The binder covered a surface of a UspA-family nucleotide-binding protein where a β-strand runs between helices, with loops and the C-terminal tail at its margins.

Target sequence: MTVLVAVADDEVSAGVVDVASKLGSCLDEELYVVHLTENEYANADERQVRDDLREQFEGKDVAFEVAIEHINRSGLRTSAAVGRQLADLADDVSINHVVIGHRSKSWLGKFTEGHTALVVADGVEVPVTVVPEDLDRSVL

Starting minibinder, 67 residues: GEFKLKVPPGKFLEFVIEFLKKMRKKGRRPKVIFSLPSPKGKVIIYVKPKGKKVTKKELEEVKKESQ

The two are predicted to dock like this:
Amino acid sequence: MTVLVAVADDEVSAGVVDVASKLGSCLDEELYVVHLTENEYANADERQVRDDLREQFEGKDVAFEVAIEHINRSGLRTSAAVGRQLADLADDVSINHVVIGHRSKSWLGKFTEGHTALVVADGVEVPVTVVPEDLDRSVL
Amino acid sequence: GEFKLKVPPGKFLEFVIEFLKKMRKKGRRPKVIFSLPSPKGKVIIYVKPKGKKVTKKELEEVKKESQ
């Protein structure tokens, strides 16, 4: 059984790593960390991004695997495409839980950020945890 | 069905874990969204029956509480 960890950036916040690792260890599940990206990485850059992702989860007491997947827009807005793609990933793997590492690049006026995460999660049929970039770490 | 809870920040992840364990013992995987808090944000727990979509009204309420 597996926790799907979806991240939009090649640099994952410590909050996302800690939340996902605690969920995996406490639920006795491994992590499947997927970087969903619109970027067209050259092969060497893709390898570096994958290695950097691995390093961010090393040392946690949880088994994990990392992957990079390109966002398939198919005419959709990014949030809808991400939501569909997350739903598809949850069908293809024995996923019991999804963690979304929310990038809060508009946090000053991030007036839709909770709304955007809810739109993305709405397509997923398993429990979803949304981790803000500036997580209140006392929840740990 | 649907409800929202305010949980002290220092126990929120424990609550999520215990809720998930409880549902799994019942053979359930509810459509639930846990929005973890930021220093300025509120905690939102959103539980939906499986197969239901989020309504426009629910989205607006989450939007207001996220600020």

All structures and binding effects described here came from computation, not measurement.

At the start, Leu13, Ile17, Leu20, Lys21 and Arg24 of the binder's first helix lay along the target helix bearing Val19 to Leu27, and Arg24 formed a salt bridge with target Glu29. Binder Val54, Leu59 and Val62 gathered around target Leu118. Each step mutated the best binder so far, called the reference.

Under the first step's mutations, Phe34→Arg, Leu36→Phe, Lys50→Leu and Lys53→Asn, the predicted interface became neither stronger nor weaker. In the loop after strand 2, Phe36 reached target His102, while Arg34 only grazed target Val128 and positions 50 and 53 made no lasting contact. The binder shifted, gaining contacts with target Thr129 and Pro132 but losing hydrogen bonds to Asp122 and Glu125, changes that may have cancelled out.

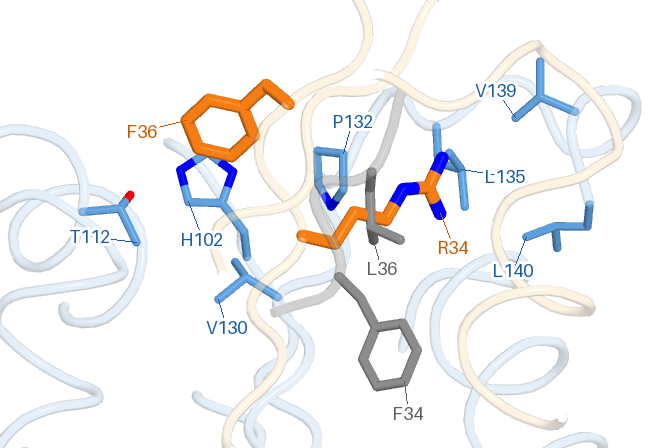
Leu36→Phe and Phe34→Arg near target His102, Val130 and Pro132, with the old binder laid onto the new pose, old side chains gray, new ones orange and target residues blue. These views use one predicted model apiece and draw its polar contacts as dashes; some don't hold up in repeat predictions, and the text doesn't count them.

Gly10→Asn, in the first helix, was predicted to be neutral for binding. Glycine had skimmed target Ser138 and Val139, and asparagine skimmed only Ser138, so the added amide apparently found no useful partner.

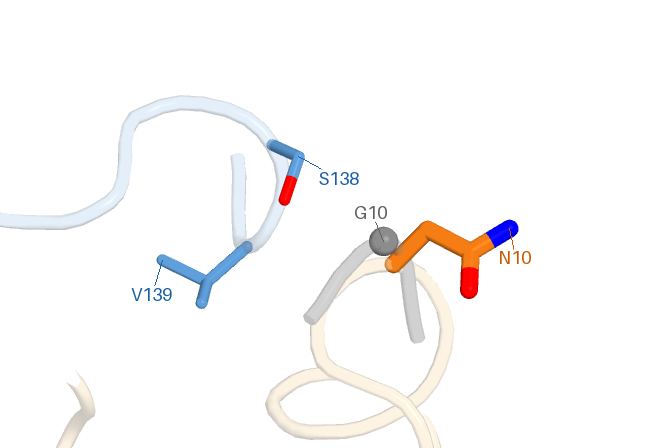
Gly10→Asn beside target Ser138 and Val139.

With Ile17→Gln, Leu20→Lys, Arg24→Gly and Arg29→Asp, predicted binding fell far below the reference. Ile17 and Leu20 had covered target Leu23, Cys26 and Leu27, and Arg24 had paired with target Glu29. The variant could not be placed reliably. Polar groups facing a hydrophobic patch and a missing salt bridge were plausible causes, though neither was isolated.

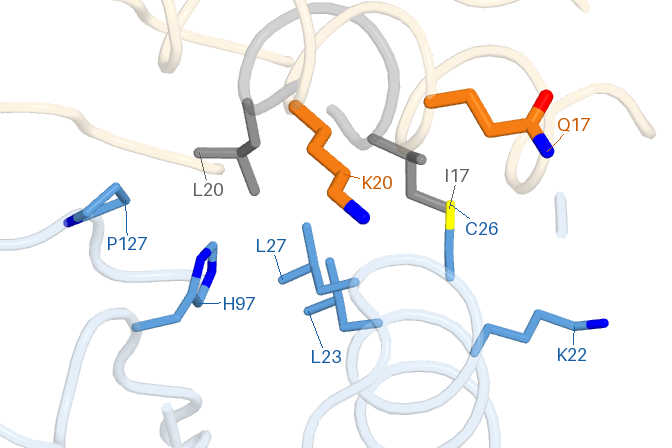
Leu20→Lys and Ile17→Gln with target Leu23, Cys26 and Leu27.

The computed effect of Phe12→Tyr, Leu20→Phe, Lys21→Leu and Arg24→Lys was unfavorable. The last three of these first-helix positions had all rested on target Leu27. Reshaping them together may have spoiled that fit, but the variant's position was too uncertain to tell.

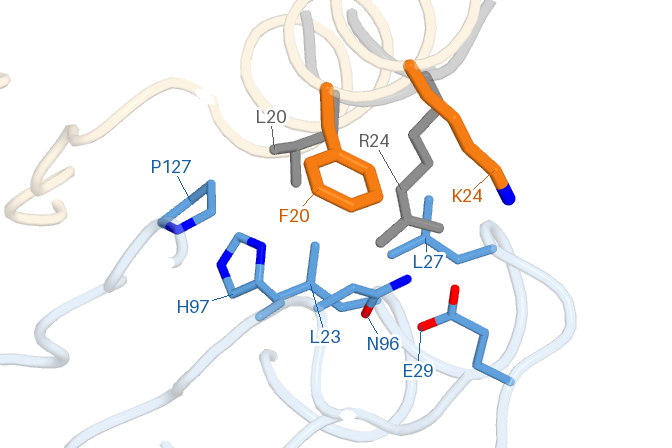
Leu20→Phe and Arg24→Lys with target Leu27, Glu29 and His97.

Under Val32→Tyr in strand 2 and Lys53→Tyr in a loop, the modelled interface became weaker. Val32 had made no stable contact, and Lys53 had only brushed target Asp122. With no trustworthy bound structure for the variant, the contacts left the decline unexplained.

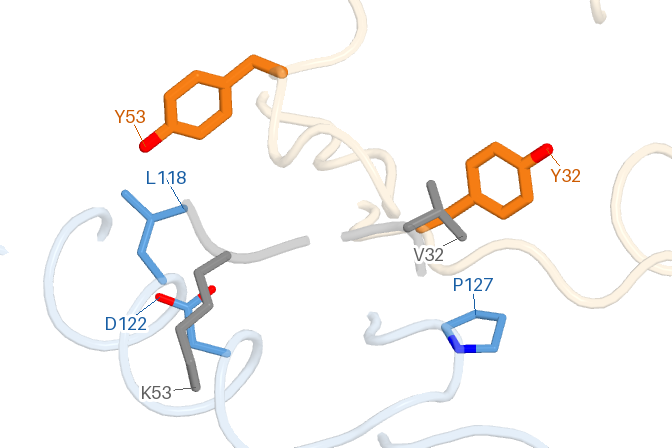
Val32→Tyr and Lys53→Tyr with target Leu118, Asp122 and Pro127.

For Ile33→Leu, in strand 2, the prediction was neutral. Leucine settled against target Ala117, Leu118 and Val128, where isoleucine had held no steady contact, but binder Gly51 lost its hydrogen bond to target Glu125. The extra hydrophobic packing brought no clear net benefit.

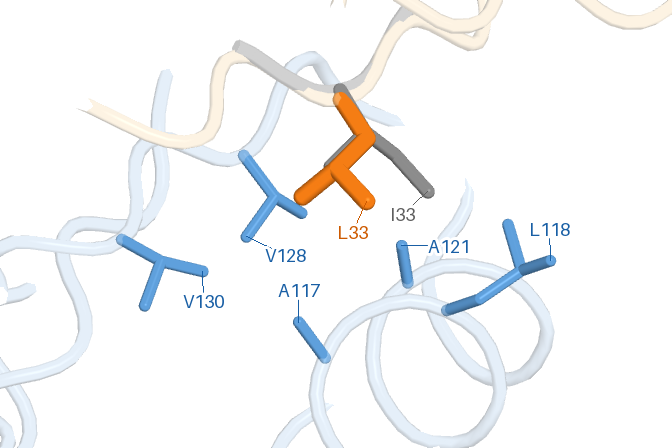
Ile33→Leu with target Ala117, Leu118 and Val128.

Arg24→Met, Phe34→Tyr, Gly51→Lys and Val62→Phe took predicted binding down, and the starting design remained the reference. Methionine could not keep the salt bridge to target Glu29. The mutations may also have disturbed Gly51's backbone bond to target Glu125 or Val62's fit against target Leu118, although no dependable arrangement emerged to confirm this.

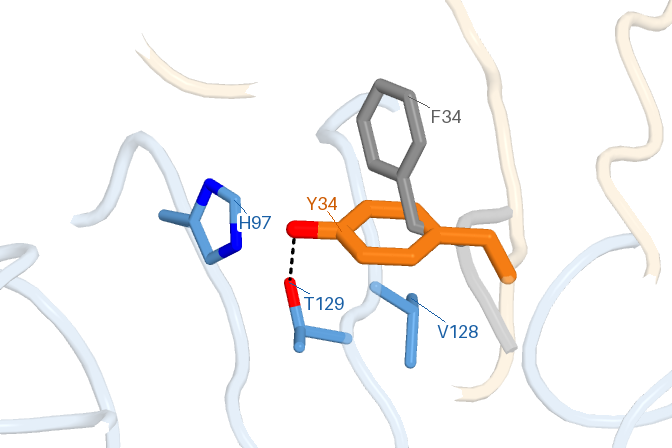
Phe34→Tyr with target His97, Val128 and Thr129.

The computed effect of Gly10→Glu and Ser66→Val was strongly favorable, and this variant became the reference. Their own contacts did not explain it: Glu10 merely grazed target Ser138, and Val66, in the second helix, gave up serine's faint contact with target Gly114. The binder shifted, however, so that Arg24 hydrogen-bonded to the backbone of target Leu27 and Arg29 lay against target Asn96 and Val126, while some first-helix packing was lost. The gain may have come from this reseating, and neither mutation could be credited alone.

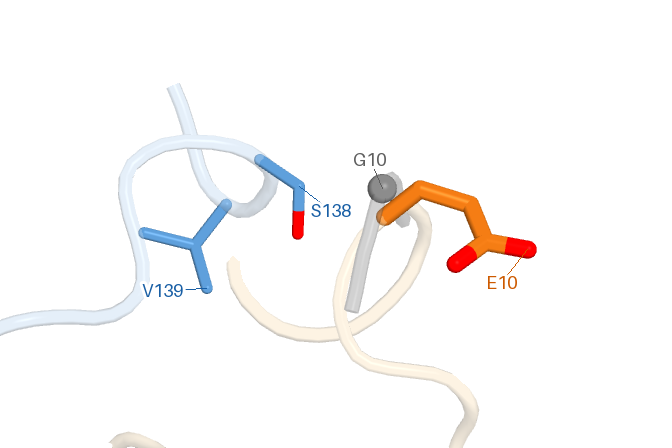
Gly10→Glu beside target Ser138 and Val139.

Under Phe12→Gln, the predicted interface became stronger, and the mutation was carried forward. This first-helix phenylalanine had had no steady partner on the target, and glutamine just reached target Val139. Elsewhere, binder Arg24 nestled against target Glu29, while Lys31 and Ile33 lost contacts with target Asp122 and Leu118. A polar residue may have suited this peripheral site, but the contacts offered no clear reason.

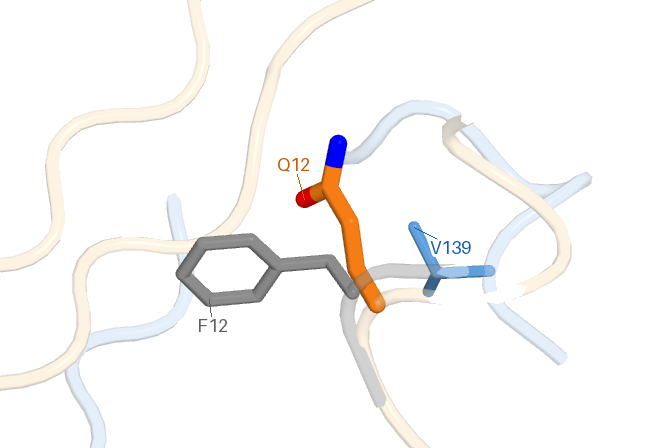
Phe12→Gln beside target Val139.

Ser35→Val, Pro39→Lys, Tyr46→Asn and Lys48→Ile were together predicted to stabilize binding, and all entered the reference. Val35, in strand 2, leaned on target Glu113, where serine had only skimmed target Val130. Loop residue Lys39 replaced proline's packing on target Asp134 with a hydrogen bond between backbones, possibly because lysine has the amide hydrogen that proline lacks. In strand 3, Asn46 stayed clear of the target, and Ile48 traded a salt bridge with target Asp122 for hydrophobic contact with Leu118. Their separate contributions were unresolved.

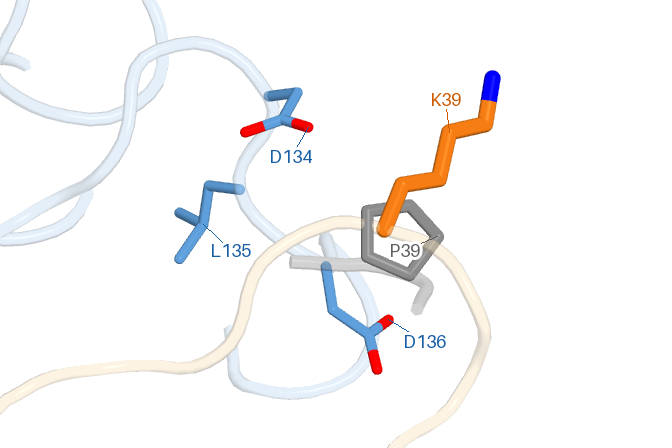
Pro39→Lys with target Asp134, Leu135 and Asp136.

With Arg29→Tyr, Val32→Tyr, Ile33→Phe and Lys39→Asp, predicted binding dropped sharply. Tyr29 lost the loop arginine's hydrogen bonds to the backbone of target Val93 and Ile95, and Tyr32 kept its strand pairing but no longer rested on target Pro127. Asp39 put a negative charge beside target Asp134. These costs probably outweighed Phe33's added contact with target Val128.

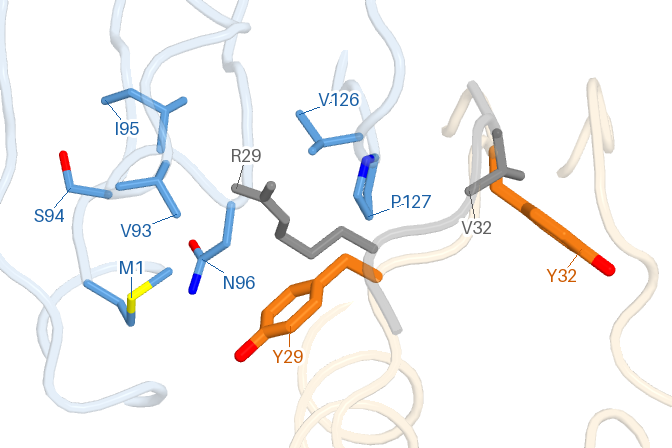
Arg29→Tyr and Val32→Tyr with target Val93, Ile95, Asn96 and Pro127.

Leu36→Thr alone had a strongly unfavorable computed effect. In the reference, this loop leucine sat among target Val19, Thr129 and Leu135. The shorter, polar threonine kept the backbone hydrogen bond to target Val130 but lost all that packing, and neighboring binder Pro37 let go of target Asp136 and Val139. The leucine side chain thus appeared to be an anchor that backbone pairing could not replace.

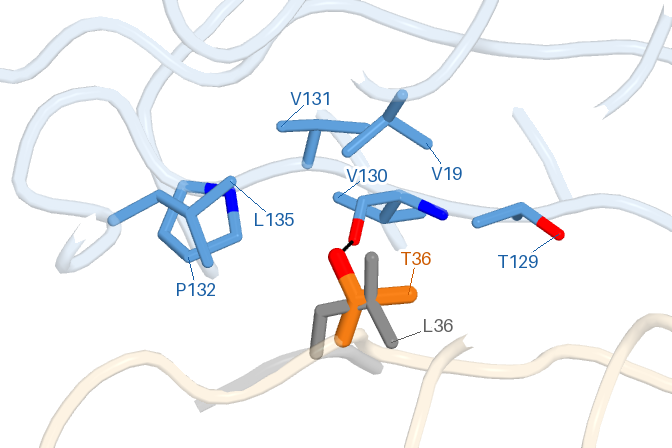
Leu36→Thr with target Val19, Thr129, Val130 and Leu135.

Under Lys31→Tyr and Ile33→Gln, the modelled interface weakened. Tyr31, just before strand 2, still bonded to the backbone of target Asp122 and packed more widely, but forfeited the salt bridge with target Glu125. Gln33 scarcely met target Leu118 and Ala121, which isoleucine had covered. Either loss could have been responsible.

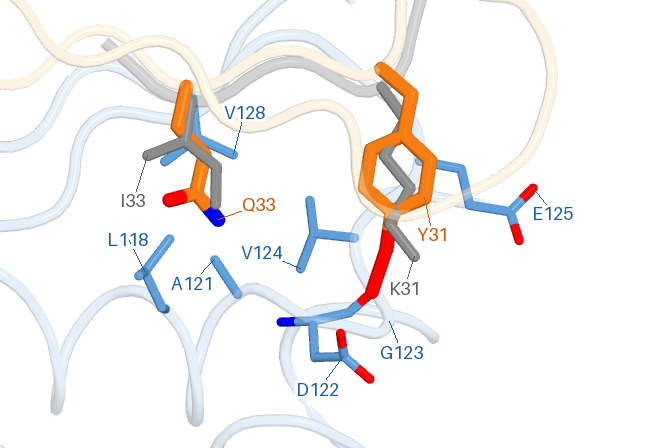
Lys31→Tyr and Ile33→Gln with target Leu118, Ala121, Asp122 and Glu125.

Ile17→Met, Lys31→Arg, Phe34→Asn and Lys39→Tyr were predicted to destabilize binding greatly. Met17 and Tyr39 added contact with target Lys22 and Asp134, and Asn34 preserved the strand pairing. Arg31 held the salt bridge to target Glu125 but lost the bond to the Asp122 backbone, and binder Arg29 lost its bond to target Val93. These changes explained the size of the fall poorly, and removing the Phe34 ring may also have unsettled the binder's own fold.

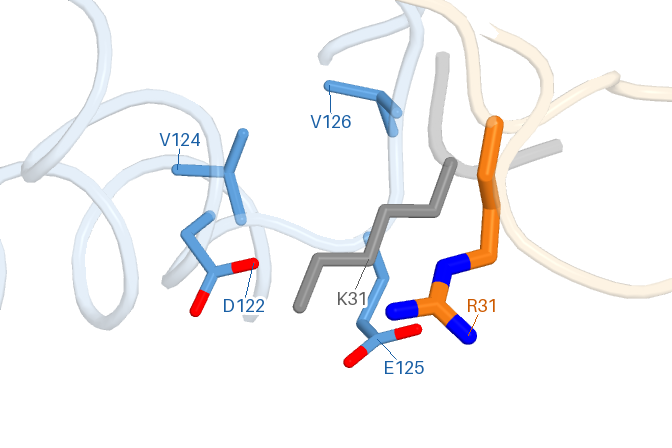
Lys31→Arg with target Asp122 and Glu125.

Leu13→Phe, Leu20→Phe, Lys21→Glu and Lys50→Glu sent predicted binding far below the reference. Both phenylalanines kept the leucines' partners, and Glu21 still touched target Leu27. The clearest loss was the salt bridge from Lys50 to target Asp122. Charge reversal near this acidic surface was a likely cause, although crowding by the rings could not be excluded.

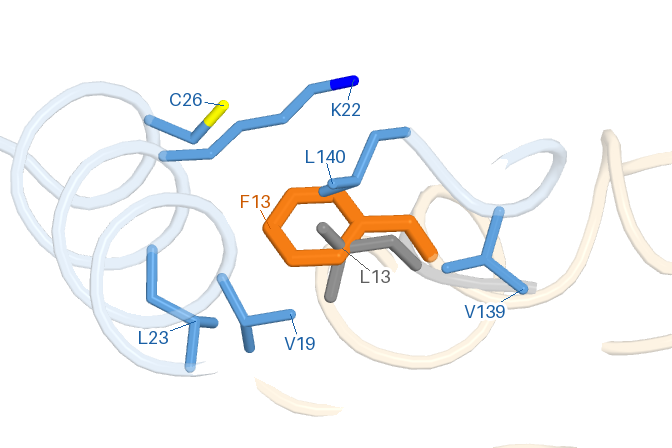
Leu13→Phe with target Val19, Lys22 and Leu23.

Ile33→Val had essentially no computed effect, and the reference was kept. The smaller side chain met target Val128 in place of Leu118 and Ala121, apparently an even exchange of hydrophobic contacts.

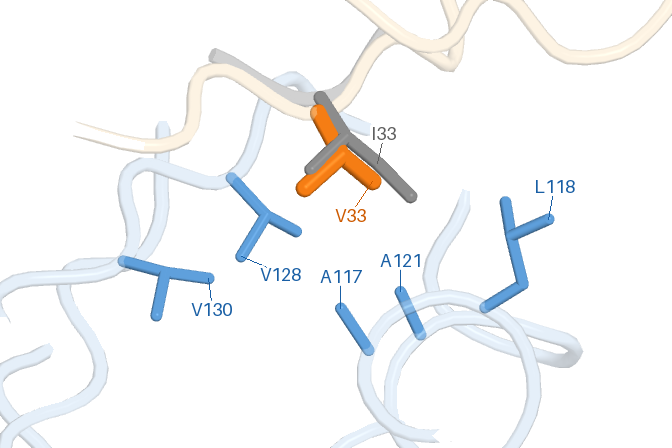
Ile33→Val with target Leu118, Ala121 and Val128.

The best design overall carried Gly10→Glu, Phe12→Gln, Ser35→Val, Pro39→Lys, Tyr46→Asn, Lys48→Ile and Ser66→Val. It was predicted to bind far better than the start, with a confidently modelled interface.

Final sequence: GEFKLKVPPEKQLEFVIEFLKKMRKKGRRPKVIFVLPSKKGKVIINVIPKGKKVTKKELEEVKKEVQ

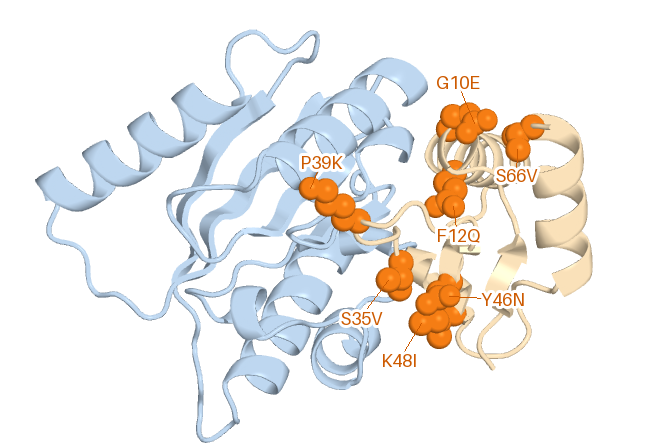
The whole final complex, with the target pale blue, the binder pale orange and side chains that differ from the start as orange spheres.

The predictions favored a binder whose backbone at positions 32, 34 and 36 paired with target Val128 and Val130, and at 37 and 39 with target Asp136 and Asp134. The best-isolated side-chain preference was hydrophobic Leu36, set against target Val19, Thr129 and Leu135. Position 33 tolerated leucine or valine in place of isoleucine, and peripheral position 12 did better with glutamine than phenylalanine.

On the less direct evidence of combined mutations, the predictions also favored aliphatic residues at binder positions 13, 17 and 20 along the target helix, and at 48 against target Leu118. Around these they favored basic residues: Arg24 for target Glu29, Arg29 for the backbone of target Val93 and Ile95, Lys31 for target Glu125 and Lys50 for target Asp122. They disfavored variants that made the hydrophobic positions polar, put aromatic rings at 20, 29, 31 or 32, or brought acidic side chains toward target Asp122 or Asp134.